Nanobody recognition of a histidine-containing phosphotransfer protein

The target is a histidine-containing phosphotransfer protein, or a portion of one, from Triticinae, the group that includes wheat. The site lies mainly on helices and extends onto the N-terminal loop.

Target sequence: MLQDEGNPDFVANVVMLFCEEGERIIGELAKELDQPCVDYGKVDTFVDQLWGSSLYVGAQRVKNTCIQFHECCQEKSKVGCLKTLDYLRNDFYDLCSMFIP

Starting nanobody sequence: EVQLVESGGGQVETGGSLRLSCQASGSLSSIDIIAWFRQRPGKEREFVATILILSGLSTYGSSVKGRFTISRDNAKSTVYLQMNSLKPEDTAVYYCYAKTPDGKSWGQGTQVTVSS

Folding the sequences together gives this model.
Amino acid sequence: MLQDEGNPDFVANVVMLFCEEGERIIGELAKELDQPCVDYGKVDTFVDQLWGSSLYVGAQRVKNTCIQFHECCQEKSKVGCLKTLDYLRNDFYDLCSMFIP
Amino acid sequence: EVQLVESGGGQVETGGSLRLSCQASGSLSSIDIIAWFRQRPGKEREFVATILILSGLSTYGSSVKGRFTISRDNAKSTVYLQMNSLKPEDTAVYYCYAKTPDGKSWGQGTQVTVSS
Repeated sequence: MLQDEGNPDFVANVVMLFCEEGERIIGELAKELDQPCVDYGKVDTFVDQLWGSSLYVGAQRVKNTCIQFHECCQEKSKVGCLKTLDYLRNDFYDLCSMFIP
Repeated sequence: EVQLVESGGGQVETGGSLRLSCQASGSLSSIDIIAWFRQRPGKEREFVATILILSGLSTYGSSVKGRFTISRDNAKSTVYLQMNSLKPEDTAVYYCYAKTPDGKSWGQGTQVTVSS
């Protein structure tokens, strides 16, 4: 994980990039889930991107929520995706408030 | 395991520019993050710049922001560090670093010397 590097400036800067990318991805998820006909393939692609990034920064809560989100995409459950998006927002902002004032 | 080879170091006058290259032994798509670190004489290794390979997003240490630019060329499996407005304080050995799902790799380092 990033913590293995022992360089706090490096870790903080990588988390800042994760937060910037994650904010964009969460916005795209919200936009797609607001469509009359949801493209669950597109939703799942964005979720996969955030999941991969969460592994690298060691964001366990975000990772776990992405797994749940992926399951909702496979079931094509709009209600499940919207609920999980709310969880994802909370996990994400909790993490990012620790690193970005 | 990814192998990294730095090049482009050398001596330059204050205010000058250098471009460092870090060539990876495979496709950049297998790498999560590439970063540059530097070590000044008698100092700990410090963060300089990093790029997320998937998104292309990059960020910099405060001492180099606005003067250095990190970039990538996927076709050449290479990441660059463009260093402008160089100062004597930038004199250091510069190291390329890669983080992959399988672990981490460091290059051999390249010397940059900025003369007054």

Residues are numbered sequentially along each chain, not by an antibody convention. The target presents hydrophobic F10, V14, L17 and Y56, along with polar N13 and acidic E5 and E21. The starting binder meets them with framework residues and all three complementarity-determining regions (CDRs). All structures and binding effects described here are computed predictions, not measurements.

1. Y97D replaces a CDR3 tyrosine that lies against target F10 and hydrogen-bonds to target E5. The variant ranks far lower than the starting design, which is retained. The model cannot place it reliably, plausibly because aspartate removes an aromatic contact and brings negative charge near target E5.

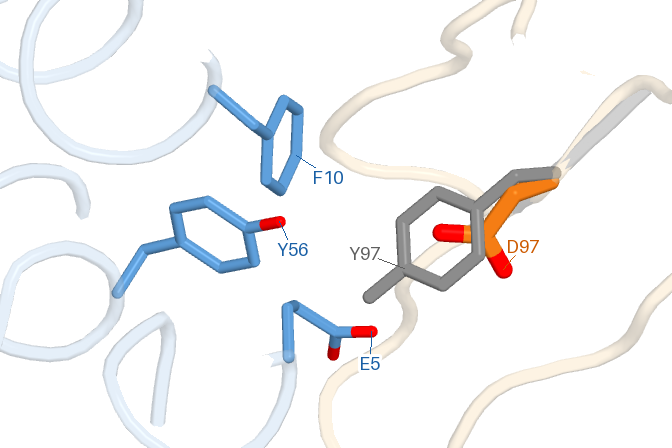
Y97D is overlaid on the earlier design's pose, with the old side chain gray, the new one orange, and target E5, F10 and Y56 blue. In every panel, a dashed line is a polar contact in that particular model; a bond that most other predictions lack is treated as absent in the text.

2. L57H changes a CDR2 leucine that rests against target E21. By the model, this variant is less likely to bind, and leucine stays. Its placement is uncertain, so contacts offer no explanation.

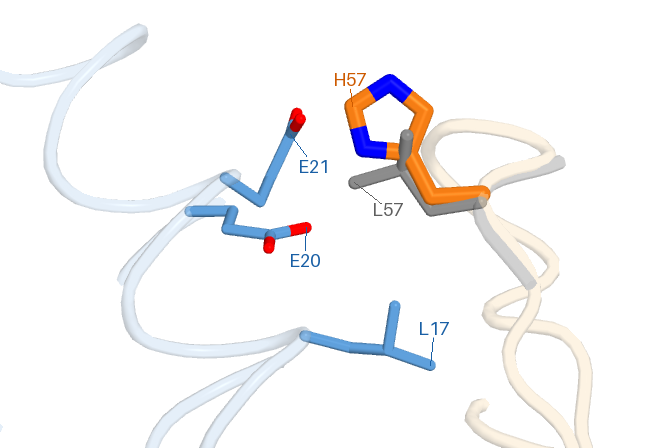
L57H is shown with target L17, E20 and E21.

3. K99L exchanges a CDR3 lysine that contacts target M1. The variant scores above the start and becomes the best design so far. Leucine reaches both M1 and L2 of the target, whose hydrophobic side chains probably suit it better than they suit a charged lysine.

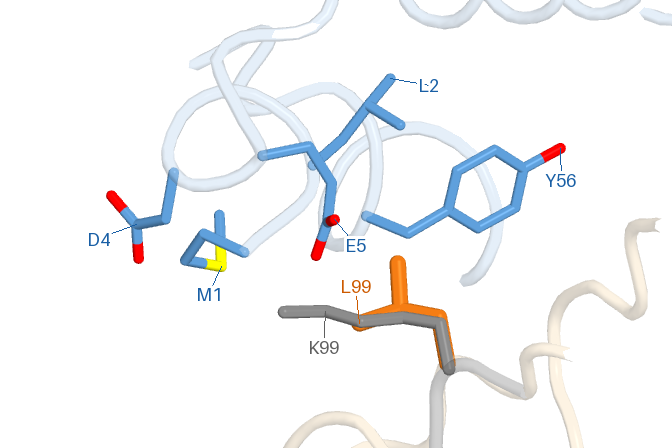
K99L is shown with target M1, L2, D4, E5 and Y56.

4. D32F replaces a CDR1 aspartate lying against target Y56. The ranking is essentially unchanged, and the swap is not adopted. Phenylalanine meets target G52, L55 and Y56, but this broader contact brings no predicted advantage.

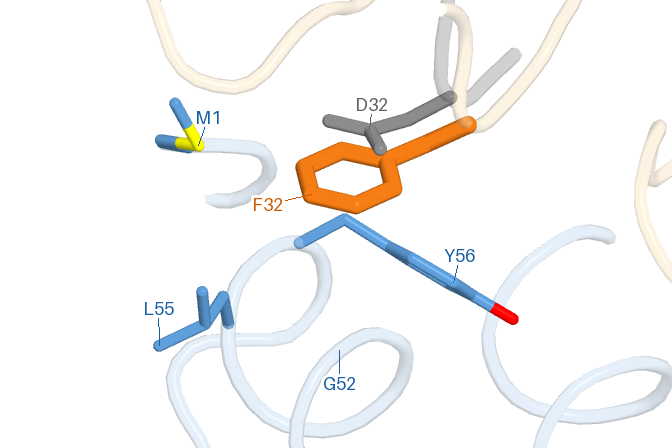
D32F is shown with target M1, G52, L55 and Y56.

5. L52F/T59S/L99F/K104Y alters CDR2 and CDR3. Beforehand, binder L52 touches target L17 and Y56, binder T59 hydrogen-bonds to target N13, binder L99 meets target M1 and L2, and binder K104 forms a salt bridge with target E5. The combination scores far below the best design so far and is dropped. On the target, the new ring at 52 adds V14 and F18, the ring at 99 adds Y56, and serine keeps the bond to N13. Tyrosine touches target E5 without pairing charges. Crowding or the lost salt bridge may contribute, but the effects are not separated.

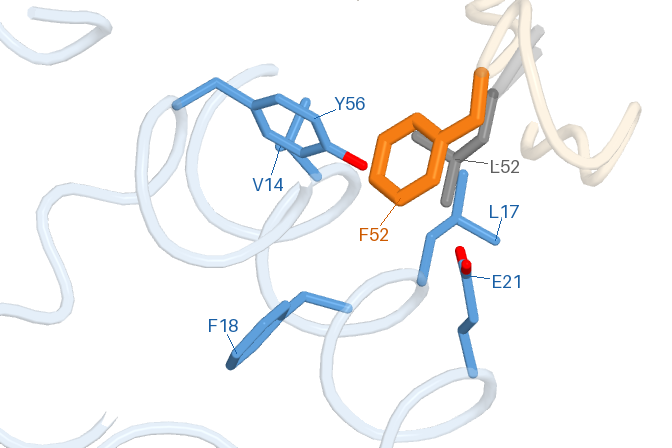
L52F is shown with target V14, L17, F18, E21 and Y56.

6. I33V shortens a CDR1 side chain that contacts target F10, V14 and Y56. The swap is predicted to be helpful and is carried forward. Valine keeps the same partners, while binder S55 gains contact with target E21 and binder T59 loses its hydrogen bond to target N13. The smaller residue may let the loops settle differently.

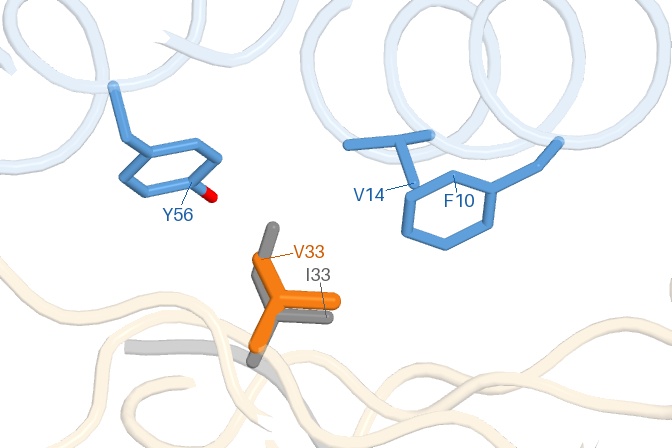
I33V is shown with target F10, V14 and Y56.

7. D32F/L54A/T100G/G103D spans all three CDRs. Binder D32 touches target Y56 and binder L54 touches target Q49, while binder T100 and G103 have no steady partners. The variant ranks higher, and all four swaps are kept. Phenylalanine now nestles among target V14, S53, Y56 and V57, whereas the other new residues only graze the target. Binder V33 withdraws from its partners, and binder T59 regains its hydrogen bond. Burial of the ring in this largely hydrophobic patch is a plausible benefit, although this variant cannot assign credit to one swap.

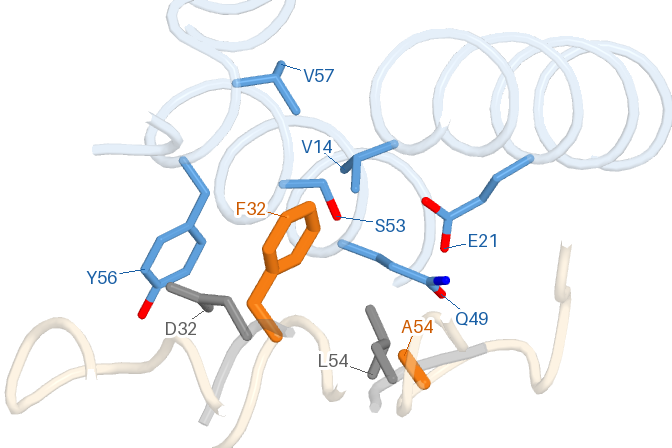
D32F/L54A is shown with target V14, E21, Q49, S53, Y56 and V57.

8. S30Q/G100V/P101K/D103N changes peripheral residues in CDR1 and CDR3. The first three brush target Y56, and the fourth brushes target M1. The set is predicted to be harmful and is discarded. Binder K101 makes a backbone hydrogen bond with target Y56, binder Q30 and V100 remain marginal, and binder N103 has no steady contact. A cost in loop shape may outweigh the new bond.

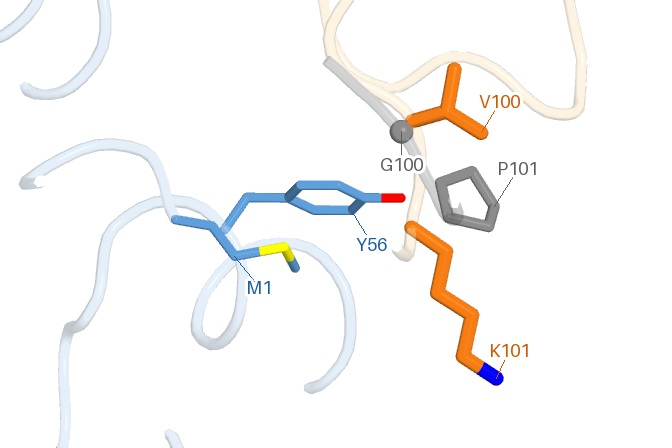
G100V/P101K is shown with target M1 and Y56.

9. G100S adds a side chain where CDR3 skims target Y56. The variant scores below the best design so far, so glycine stays. Serine finds no lasting partner. Binder V33, F47 and P101 gain contacts, but binder T50 loses target F10 and binder L99 loses target Y56. Glycine may permit a backbone shape that serine disfavors.

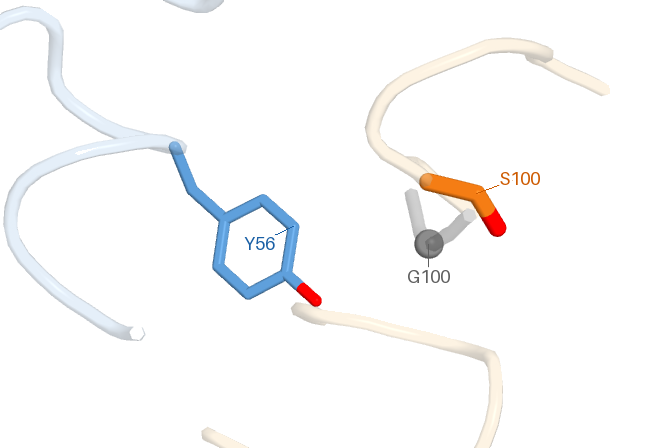
G100S is shown with target Y56.

10. L52Y enlarges a CDR2 leucine seated against target L17. The model finds this variant less likely to bind, and it is set aside. Tyrosine keeps that contact and extends to target F18 and E21. An aromatic ring may be too bulky here, which would also fit the combination containing L52F.

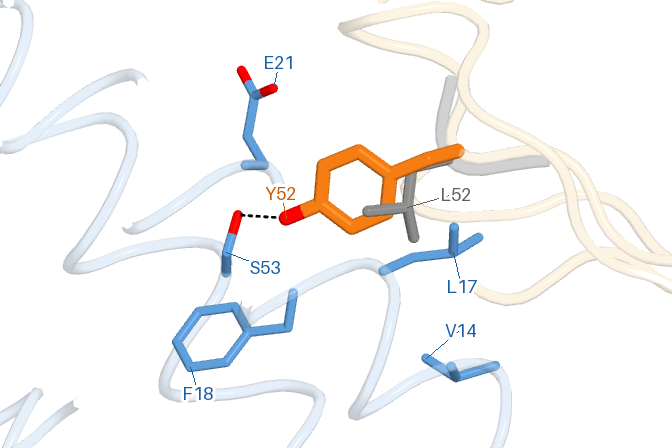
L52Y is shown with target V14, L17, F18, E21 and S53.

11. K104S replaces a CDR3 lysine that no longer has a steady target partner. The swap is predicted to be harmless but offers no gain, and it is not kept. Serine is likewise unengaged, although binder F47 now reaches target D9 and binder W106 reaches target E5. The lysine's charge appears dispensable in this design.

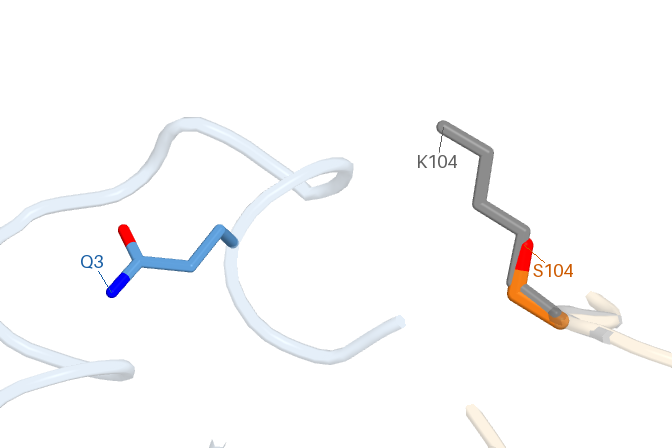
K104S is shown with target Q3.

12. F32G removes the CDR1 ring from among target V14, S53, Y56 and V57. The variant ranks lower, and phenylalanine is retained. Glycine only grazes target Y56, which also loses contact with binder L99. Binder V33 returns to target F10 and V14 without making up the difference. This supports a contribution from the ring in the position it has held since variant 7.

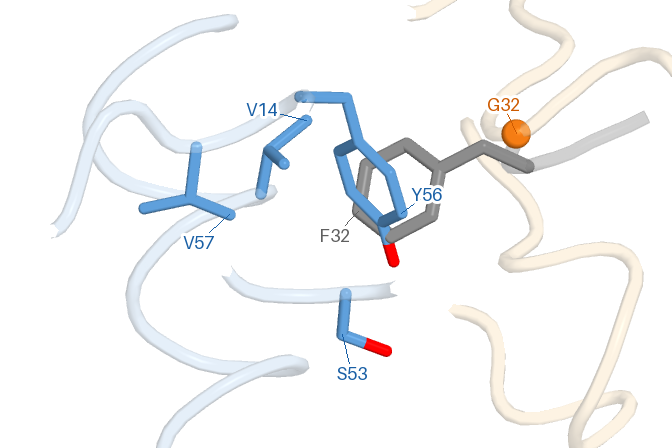
F32G is shown with target V14, S53, Y56 and V57.

13. F32M/L52F/Y97R/P101G changes binder residues that respectively meet the target's patch around V57, its L17, its F10 and, lightly, its Y56. By the model, the variant is far less likely to bind, and it is rejected. No dependable arrangement of the complex emerges. Disturbing several hydrophobic contacts together is a likely cause, but no single swap can be blamed.

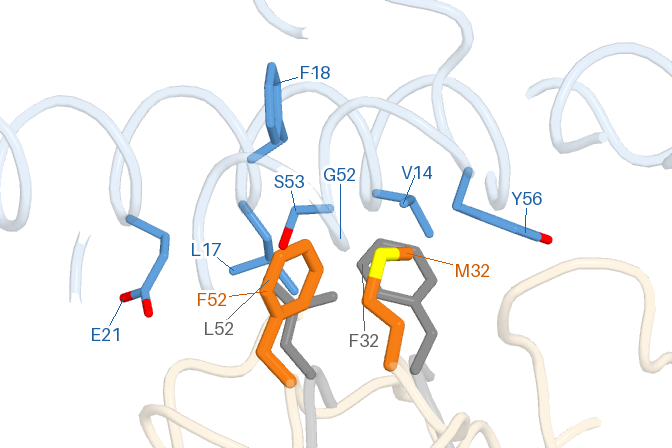
F32M/L52F is shown with target V14, L17, F18, E21, G52, S53 and Y56.

14. Y97F removes the hydroxyl from the CDR3 tyrosine beside target F10. This is predicted to be very harmful, and tyrosine stays. Phenylalanine still touches target F10 and also meets target E5, while binder L99 loses target Y56. The hydroxyl seems important, yet its original hydrogen bond to target E5 is not evident in the best design so far, so the contacts do not explain so large a loss.

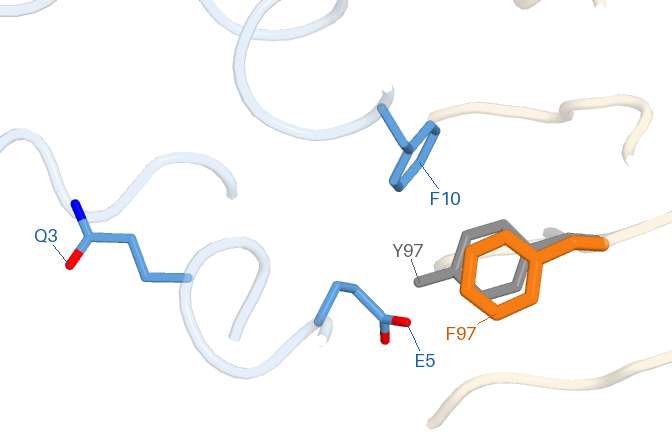
Y97F is shown with target Q3, E5 and F10.

15. G100T restores the starting residue where CDR3 glycine lightly touches target Y56. The reversal ranks lower and is not adopted. Threonine makes similarly faint contact, binder P101 settles against target Y56, and binder T50 loses target F10. As with serine, the cost probably arises through loop conformation.

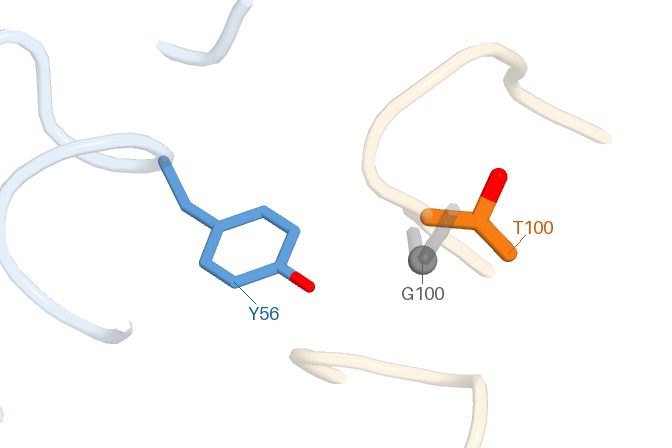
G100T is shown with target Y56.

16. V33L/I53L/G100S/D102K involves all three CDRs. Binder V33 skims target F10 and V14, binder G100 skims target Y56, and the other two residues lack steady contacts. The variant scores far below the best design so far and is dropped. Binder L33 presses against target F10 and V14, while binder F32 loses target V14, S53 and V57. A new salt bridge joins binder K104 to target D4. The larger residue at 33 may displace the neighboring ring, though G100S is already unfavorable alone.

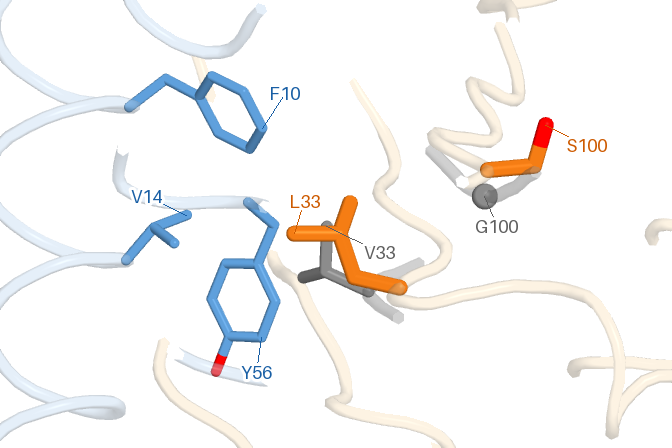
V33L/G100S is shown with target F10, V14 and Y56.

17. S30G trims a CDR1 serine in glancing contact with target Y56. The variant ranks about level with the best design so far, which is retained. Glycine brushes the same residue, suggesting that the serine side chain contributes little.

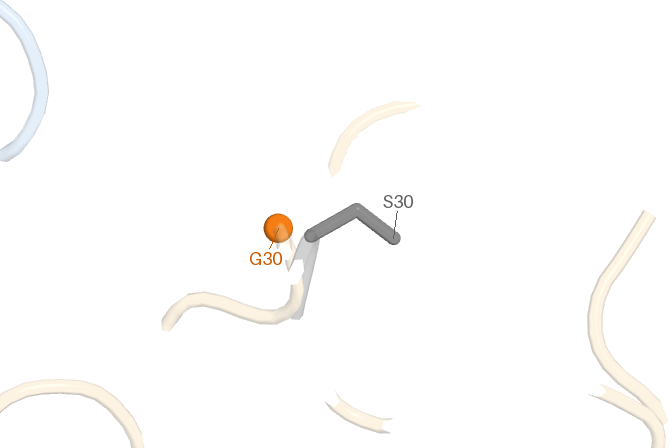
S30G is shown with no target residue close enough to draw.

18. A54K/T59I/G100L/P101M alters CDR2 and CDR3. Binder T59 hydrogen-bonds to target N13 and touches target L17, binder A54 grazes target E21 and Q49, and binder G100 and P101 graze target Y56. The combination ranks far lower and is discarded. Isoleucine contacts target N13, M16 and L17 without the hydrogen bond, and methionine reaches target L55 and Y56. Binder T50 and L99 lose the same contacts as with G100S, so replacing glycine may account for part of the decline.

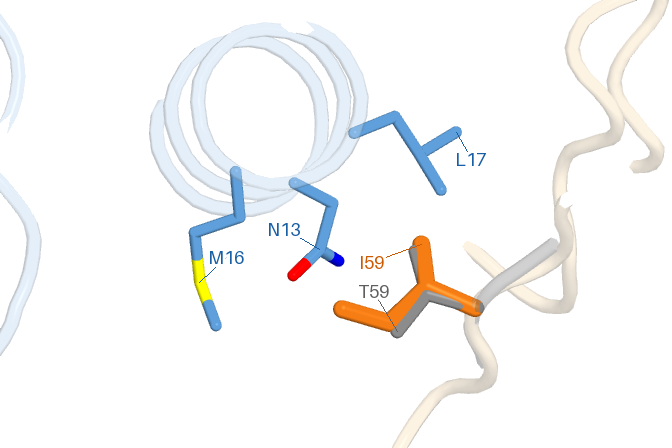
T59I is shown with target N13, M16 and L17.

19. L57Y replaces the CDR2 leucine now lying along target E20 and E21. The variant scores about the same, and leucine stays. Tyrosine additionally reaches target R24, while binder T59 gains target M16 but loses its hydrogen bond to target N13. These changes may offset one another.

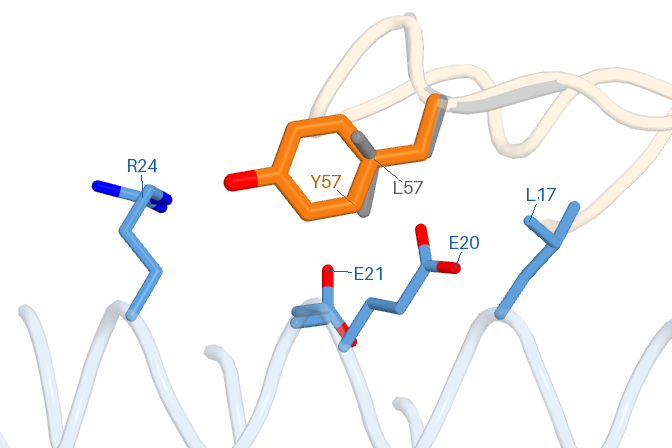
L57Y is shown with target L17, E20, E21 and R24.

The best design overall is variant 7, which carries D32F/I33V/L54A/K99L/T100G/G103D relative to the start. It ranks far higher than the starting design, and its interface is predicted with confidence.

Final nanobody sequence: EVQLVESGGGQVETGGSLRLSCQASGSLSSIFVIAWFRQRPGKEREFVATILIASGLSTYGSSVKGRFTISRDNAKSTVYLQMNSLKPEDTAVYYCYALGPDDKSWGQGTQVTVSS

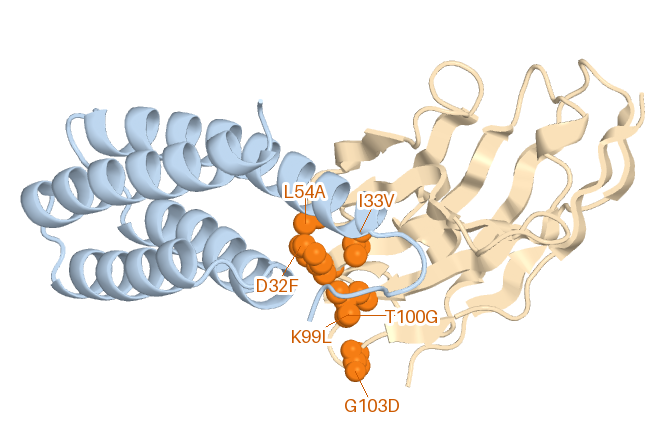
The whole final complex is shown with the target pale blue, the binder pale orange, and side chains that differ from the start as orange spheres.

The predictions favor a mostly hydrophobic binder surface with carefully matched side-chain sizes. Binder A35, F37, F47, T50 and Y97 gather around target F10. Of these, only position 97 is varied, and tyrosine is strongly preferred even to phenylalanine. Leucine at binder 99 suits target L2 and Y56. Phenylalanine at binder 32 is favored when it sits among target V14, S53, Y56 and V57, apparently helped by a compact valine at 33.

In CDR2, the favored design places leucine at 52 against target L17, and threonine at 59 within hydrogen-bonding reach of target N13, though the value of that bond is not isolated. Binder position 57 accepts leucine or tyrosine alongside target E20 and E21. In CDR3, glycine is preferred at 100 despite making little contact.

The predictions argue against replacing binder Y97 or G100, removing the ring at 32, or introducing histidine at 57 or an aromatic residue at 52. Extra contacts alone are a poor guide, since several variants reach more target residues from a swapped position and still rank lower.